Designing a nanobody against a Bacillus 8-oxo-dGTP diphosphatase

The target is an 8-oxo-dGTP diphosphatase from Bacillus, or possibly one domain of it. The binder is a 116-residue nanobody with three variable loops, CDR1 to CDR3. Both chains are numbered sequentially, without an antibody numbering scheme.

Target sequence: MTIPSYKLSVAICVLNKKGEILLVKNKIRGWEFPGGYVDYGETIGEAAVREVKEETGTDIRLTRFLGFEQNIEKQTLISIFEGVHLRGELKKSNETLDVGYFSETLAQQKITRPVYKERIRRCLNPAMIPFSIYYINN

Starting nanobody: EVQLQASGGGLVQAGGSLRLSCAASRSLDDLFFMGWYRQAPGKQRELVASILMNGRTSYPDSVKGRFAISRDNAENTVYLQMNSLKPEDTAVYYCNTFLEGERDFWGQGTQVTVSS

The predicted pose of the binder on its target:
């Protein structure tokens, strides 16, 4: 008998001095927040900082927990954080097609998946934080 | 370089209030992030309040509703209003900022002690 398990991941709403949002372009999913799985032996917050550094070259400071998203089909719980840009020049990783900071308006134009568009809206609205939402697939 | 001068700590009874001040050597209009951290003996430093250049504030649940960060650009000073203080808030409090491309700048700690 095995105990059911969910994958744990993070996604980070990173803001810079101009109020722009950091996005990475995934080959399949398109533009999205930087993020990834939490490795064994690290905290969720450590994973958030590590993933942003690996995918974008950026050092960040986490400032706030924003909420959870549950992807039921992929059996994944996604912990969403706010972070602020500390230092580093943007560099895409070999796993991403592009990286950049965008205004909310431009980010909404670049993002193709409705779930990711709604994610930005929730993350930027203090009245909606913290949130706990789910979706069947994305 | 940014020099930060923190003040306002002290001894207070549970339920009381204190206001911490952090004076910066640069205009706050140049500082994207200002934060207050605290460190209790044997624990890691934790962020308890932050304020961004555009006024956005953030707090962990442990202090939300009790602490309020604010800024006074004319005085180049950031304040932390701490209300309904608990013994668990006892710590050395540090203010912090950074400049893009540089390391963090920290003020000297100011001790806050909350007696039961």
């Amino acid at each position: 008998m095995t105990i059911p398990s969910y994958k744990l991941s993070v996604a980070i709403c990173v803001l810079n001095k101009k109020g722009e949002i950091l996005l990475v372009k995934n080959k399949i999913r398109g533009w999205e927040f930087p993020g990834g799985y939490v490795d064994y032996g690290e905290t969720i917050g450590e994973a958030a900082v590590r993933e942003v550094k690996e995918e974008t070259g950026t050092d960040i400071r986490l400032t706030r927990f924003l909420g959870f998203e549950q992807n039921i089909e992929k059996q994944t719980l996604i912990s969403i954080f706010e972070g602020v840009h500390l230092r580093g020049e943007l560099k895409k990783s070999n796993e991403t097609l592009d990286v950049g900071y965008f205004s909310e308006t431009l980010a909404q134009q670049k993002i193709t998946r409705p779930v990711y568009k709604e994610r930005i809206r929730r993350c930027l609205n203090p009245a909606m934080i913290p949130f706990s939402i789910y979706y069947i697939n994305n | 370089e940014v020099q930060l001068q923190a003040s306002g700590g002290g001894l207070v009874q549970a339920g009381g209030s204190l206001r911490l001040s952090c004076a910066a050597s640069r205009s706050l209009d140049d500082l994207f992030f200002m934060g207050w951290y605290r460190q209790a003996p044997g624990k890691q430093r934790e962020l308890v309040a932050s304020i961004l250049m555009n006024g956005r504030t953030s707090y962990p649940d442990s202090v939300k509703g009790r602490f309020a960060i604010s800024r006074d650009n004319a005085e180049n000073t950031v304040y932390l209003q701490m209300n309904s203080l608990k013994p668990e808030d006892t710590a050395v409090y540090y203010c912090n900022t950074f400049l893009e491309g540089e390391r963090d700048f920290w003020g000297q700690g100011t001790q806050v002690t909350v007696s039961s």

The target's site is built mainly from strands, carrying hydrophobic residues (L15, V84, L86) among polar and charged ones (R61, T63, R64, E82, H85, R87). Loop residue K17 and helix residues C123 and L124 border them. Every structure and outcome here comes from computation, and none from laboratory measurement.

Each trial applies one or more swaps to the baseline, the best design so far. Swaps are always in the binder, and the residues they are said to touch belong to the target.

Trial 1. L99G removes a CDR3 side chain that only grazes L86. Predicted affinity falls relative to the baseline, and the variant cannot be placed on the target with confidence. So marginal a contact hardly explains this, though glycine may loosen the loop. The starting design remains the baseline.

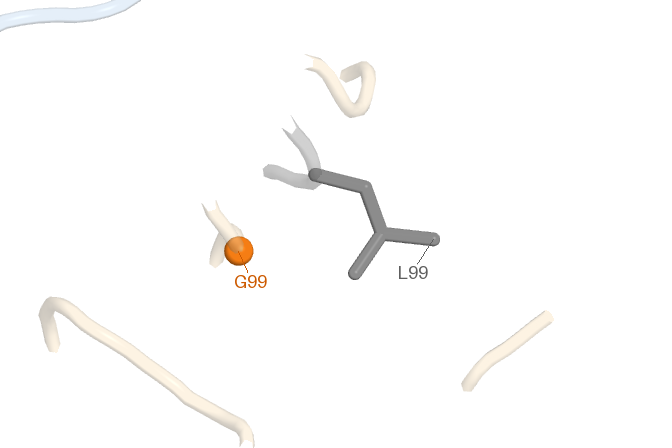
L99G, with no target residue near enough to draw; close-ups show old side chains in gray, new ones in orange and target residues in blue. Here and below, any dashes link polar atoms that lie close in one sampled model; the text counts only contacts that most of the models share.

Trial 2. M53I replaces a CDR2 methionine that rests against K17. The swap leaves the nanobody about as good a binder in the prediction. Isoleucine also rests on K17, suggesting that either hydrophobic shape suits the lysine's hydrocarbon stem. The baseline is unchanged.

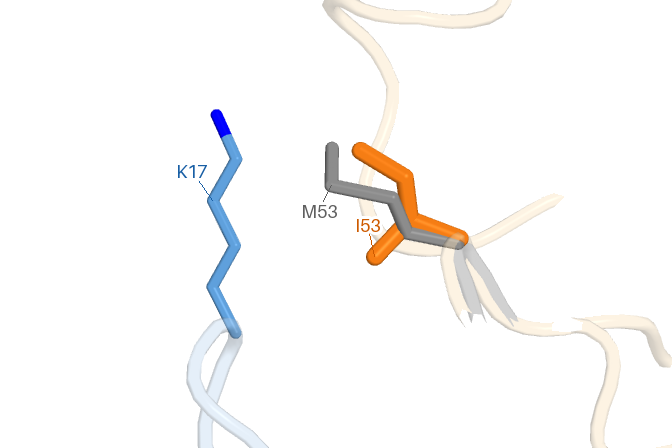
M53I beside target K17.

Trial 3. F32M+L99G pairs the CDR3 glycine swap with one in CDR1, where F32 lies against L15, N16, K17 and V84. The predicted effect is to improve binding. M32 keeps all these partners except L15, while G99 still skims L86. Binder E102 gains a salt bridge to R87, and binder Y37 loses R61. Since L99G alone is unfavorable, the gain probably comes from the flexible methionine or from the combination. Both swaps enter the baseline.

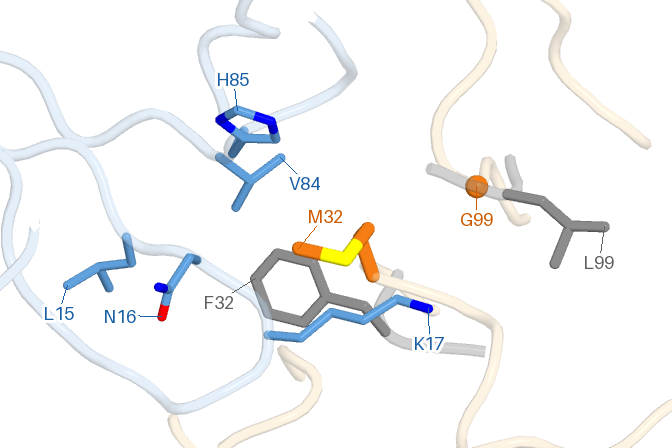
F32M+L99G with target L15, N16, K17, V84 and H85.

Trial 4. F98Q exchanges a CDR3 ring, which covers R61, V84 and L86, for a polar amide. It greatly weakens predicted binding, and no reliable binding arrangement emerges. With these neighboring binder residues, the ring's packing appears hard to spare. The swap is dropped.

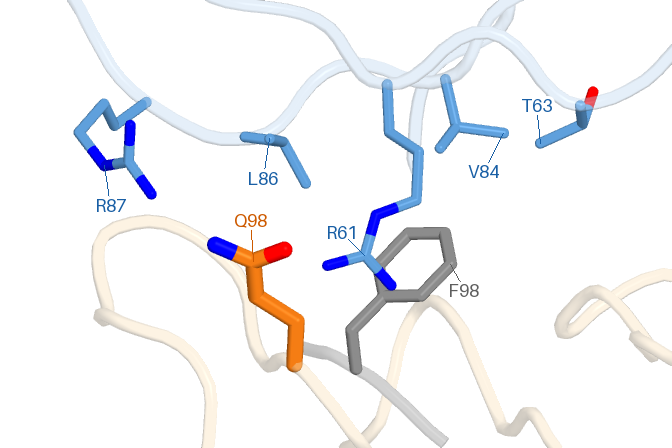
F98Q with target R61, T63, V84, L86 and R87.

Trial 5. D30S+R56K alters CDR1 D30, which brushes K17, and CDR2 R56, which hydrogen-bonds to the backbone of L124. When the pair is modeled, the complex is strongly destabilized and its geometry becomes uncertain. Lysine keeps the charge but lacks arginine's reach and flat array of hydrogen-bond donors, although either swap could be responsible. Neither is kept.

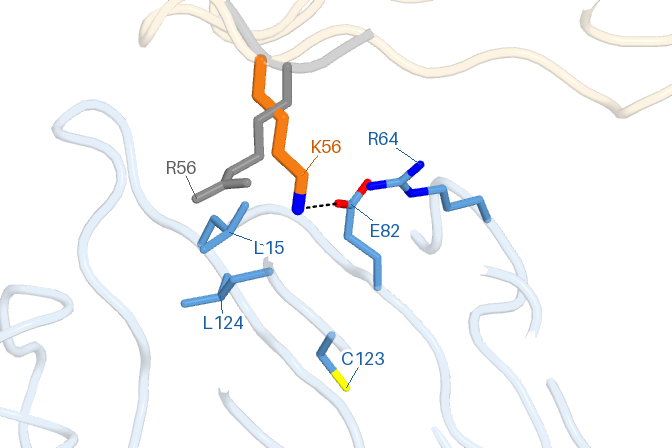
R56K with target L15, R64, E82, C123 and L124.

Trial 6. R56N changes only the arginine that bonds to the L124 backbone. Predicted affinity falls sharply, again without a dependable placement. Asparagine can donate hydrogen bonds, but it is uncharged and probably too short to reach the helix. The baseline keeps R56.

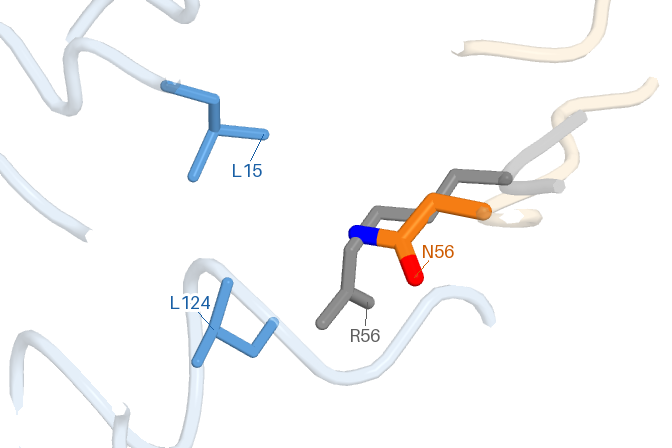
R56N with target L15 and L124.

Trial 7. S58N enlarges a CDR2 serine that touches and hydrogen-bonds to R64. It leaves the nanobody a stronger predicted binder. Asparagine makes the same kinds of contact, so the cause is unclear, though its amide oxygen may meet the arginine at a better distance. N58 joins the baseline.

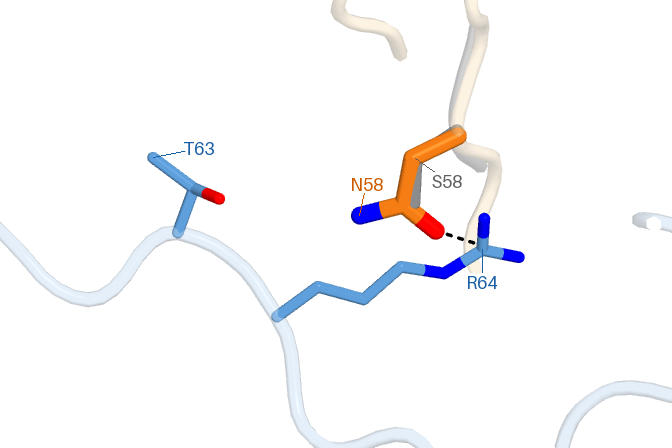
S58N with target T63 and R64.

Trial 8. L52I+M53V+T57V+F98Q combines three CDR2 swaps with one in CDR3. L52 touches V84, M53 touches K17, the T57 backbone bonds to R64, and F98 covers R61, V84 and L86. Together the swaps are expected to improve binding. I52 spreads across T63, E82 and V84, while V53 and V57 preserve their predecessors' contacts. Q98 stays against L86 and hydrogen-bonds to R61, which also gains bonds from binder Y37 and N96 but loses its salt bridge to binder D104. No single swap can take the credit, but the contrast with trial 4 suggests that glutamine's value depends on its surroundings. All four are carried forward.

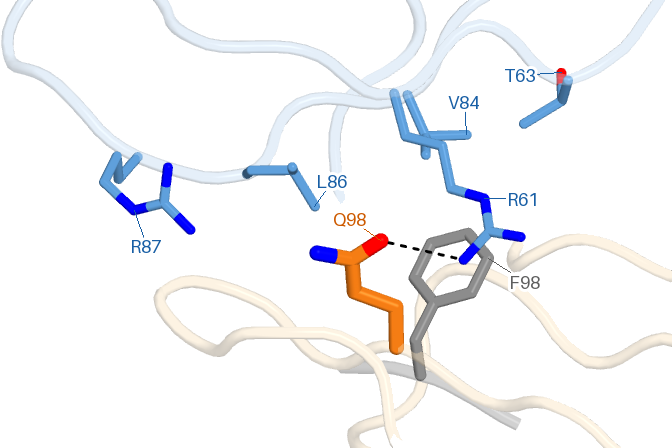
F98Q with target R61, T63, V84, L86 and R87.

Trial 9. N54Y+V57I+E100Q+D104S enlarges two CDR2 residues and removes two negative charges from CDR3. N54 grazes L15, the V57 backbone bonds to R64, E100 lies on H85, and D104 brushes R61. The set severely weakens predicted binding and leaves the nanobody's position unresolved. Crowding or lost attraction to this arginine-rich surface could be responsible, but the causes cannot be separated. The baseline stands.

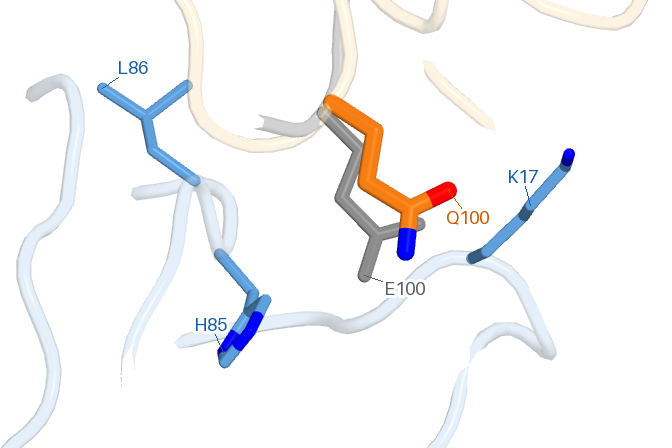
E100Q, with the variant overlaid on the baseline's pose, near target K17, H85 and L86.

Trial 10. L31F places a ring at a CDR1 position with no persistent target contact. In the model, the complex is stabilized. F31 makes no lasting contact either, but K17 trades a salt bridge with binder D30 for a hydrogen bond to the backbone of binder D29. The ring may therefore act by reshaping the loop. It is retained.

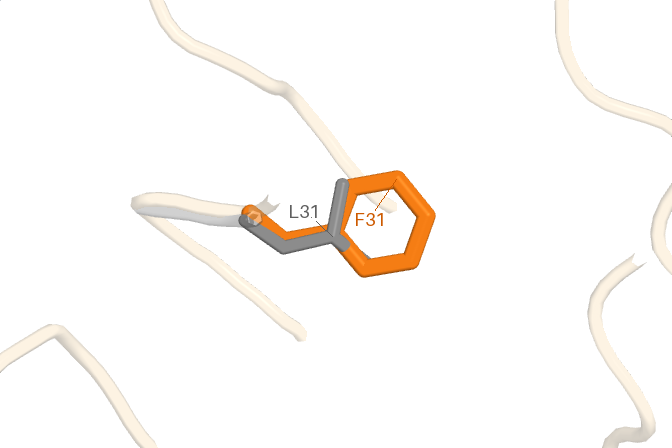
L31F, with no target residue near enough to draw.

Trial 11. R56G removes the CDR2 arginine, which now forms a salt bridge with E82 and bonds to the C123 backbone, despite lying near the like-charged R64. Predicted affinity falls. Glycine holds no steady contact, and binder N58 loses its bond to R64. The arginine's attractions seem to outweigh any repulsion, and it stays in the baseline.

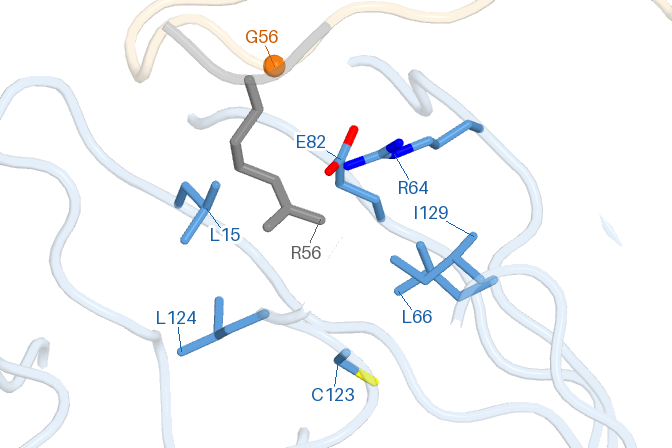
R56G with target L15, R64, L66, E82, C123, L124 and I129.

Trial 12. G55D adds an acidic side chain at a CDR2 position that has no regular partner on the target. It leaves the nanobody a stronger binder by prediction. D55 likewise finds no partner, but binder V53 moves from K17 to L15 and G19, and binder I52 leaves T63. A shift in loop shape is a plausible explanation. D55 enters the baseline.

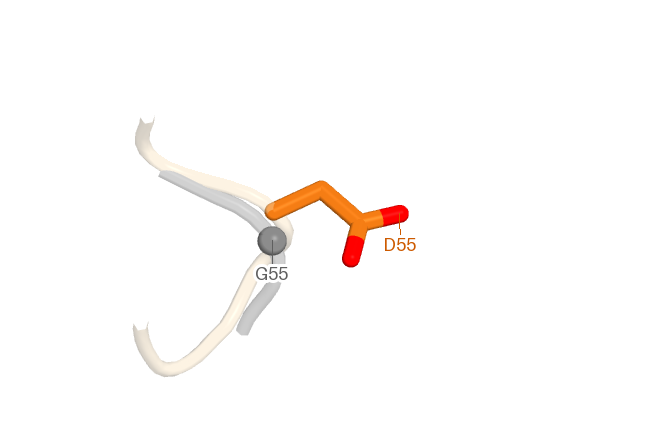
G55D, with no target residue near enough to draw.

Trial 13. M32L+V57K+N58S+Q98F touches all three loops. M32 lies on N16, K17 and V84, the V57 backbone and N58 both bond to R64, and Q98 bonds to R61 while touching L86. The computed effect is a large reduction in binding. L32 loses N16, neither K57 nor S58 bonds to R64, and F98 rests on R61 and V84 without the hydrogen bond. Binder F33 and Y37 also lose their hold on R61. Weaker engagement of both arginines is a likely cause, though no one swap is isolated. All are discarded.

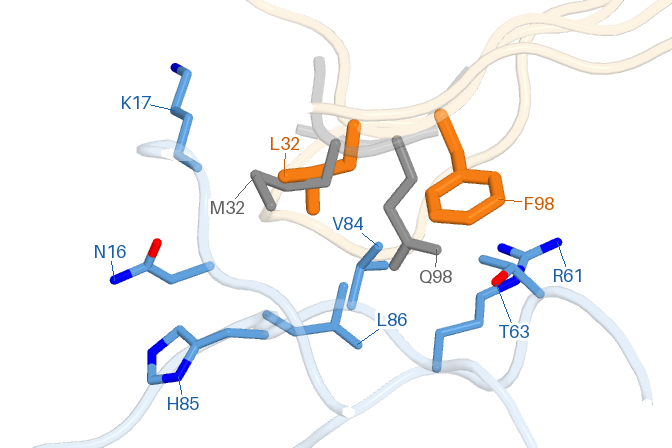
M32L+Q98F with target N16, K17, R61, T63, V84, H85 and L86.

Trial 14. F33S shrinks a CDR1 ring that lies across R61 and T63. It greatly weakens predicted binding. Serine still touches R61 but no longer T63, and the bond from binder N58 to R64 disappears. A broad aromatic face probably covers these strand residues as a small hydroxyl cannot. F33 stays.

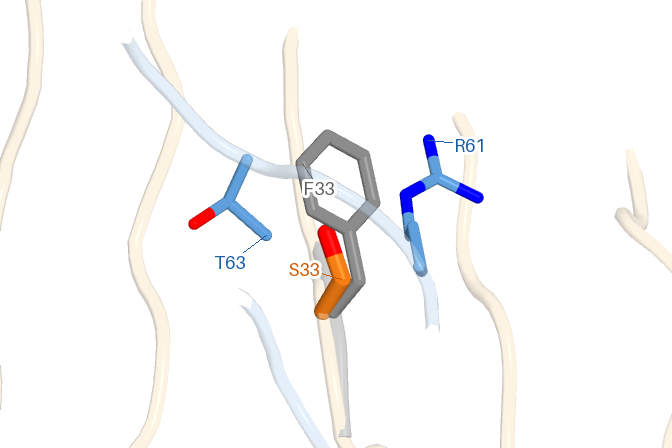
F33S with target R61 and T63.

Trial 15. N58W+Q98I replaces two amides, the CDR2 one bonded to R64 and the CDR3 one bonded to R61. The modeled complex is strongly destabilized. W58 lies against R64, P126 and I129, and I98 against R61, but both hydrogen bonds are gone, as is that from binder N96 to R61. Added hydrophobic contact apparently does not replace the polar pairing. The baseline holds.

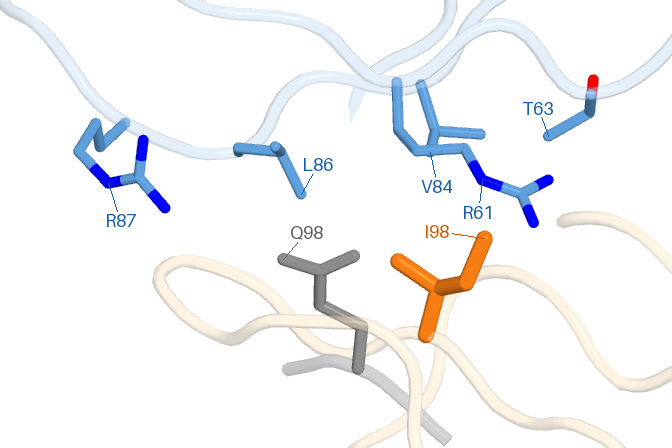
Q98I with target R61, T63, V84, L86 and R87.

Trial 16. N54Q+Q98M lengthens a CDR2 residue that skims G19 and replaces the CDR3 glutamine that bonds to R61 and touches L86. Predicted affinity falls steeply. Q54 gains contact with K18 and G19, including a bond to the K18 backbone. M98 touches R61 and L86 without a hydrogen bond, and binder N58 loses its bond to R64. The missing arginine bonds may explain the drop, although the two swaps cannot be disentangled. Neither is adopted.

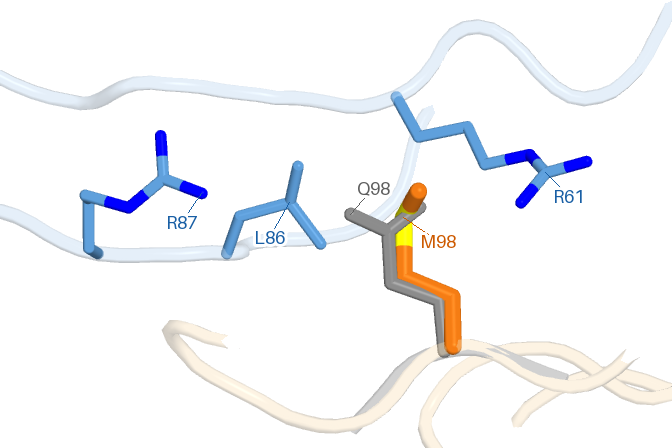
Q98M with target R61, L86 and R87.

Trial 17. M32F restores the original CDR1 ring in place of the methionine lying on N16, K17 and V84. It leaves the nanobody a much weaker predicted binder. F32 keeps V84 but turns toward H85, giving up N16 and K17. The flexible methionine seems to fit this surface better than a rigid ring, in agreement with trial 3. M32 stays.

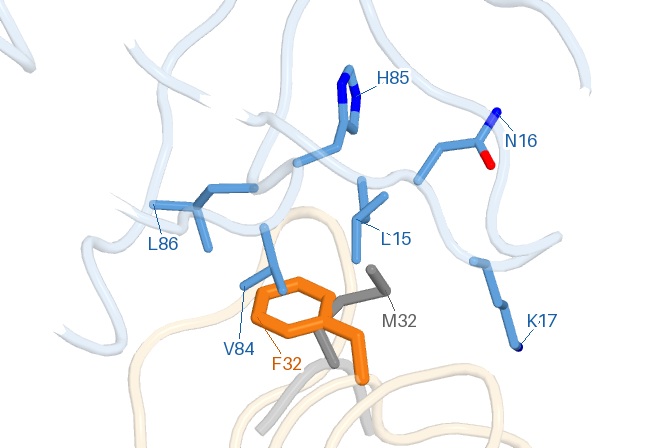
M32F with target L15, N16, K17, V84, H85 and L86.

The best design is the baseline established in trial 12, carrying L31F+F32M+L52I+M53V+G55D+T57V+S58N+F98Q+L99G. Its interface is modeled with confidence, and it is predicted to bind far better than the starting nanobody.

Final nanobody: EVQLQASGGGLVQAGGSLRLSCAASRSLDDFMFMGWYRQAPGKQRELVASIIVNDRVNYPDSVKGRFAISRDNAENTVYLQMNSLKPEDTAVYYCNTQGEGERDFWGQGTQVTVSS

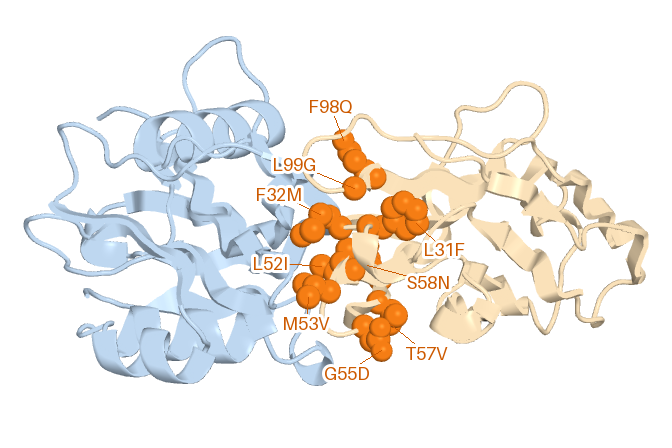
The final complex, with the target in pale blue, the binder in pale orange and side chains that differ from the start as orange spheres.

For this target, the predictions favor hydrophobic packing combined with hydrogen bonds to exposed arginines. The packing comes from a flexible methionine at binder position 32 against N16, K17 and V84, an aromatic ring at 33 over R61 and T63, and branched side chains at 52 and 53 against V84 and L15. Arginine is favored at 56, where it reaches E82 and the helix backbone. Target R64 pairs with an amide at 58 and the backbone at 57. Target R61 pairs with binder Y37, N96 and Q98, although that glutamine is favored only in company with other swaps. The CDR3 backbone adds bonds to L86 and R87, and F31 and D55 appear to help indirectly.

The predictions argue against shortening binder R56, shrinking F33 or returning a ring to position 32. They also disfavor combinations that exchange the amides at 58 and 98 for hydrophobic groups, giving up hydrogen bonds to the target's arginines.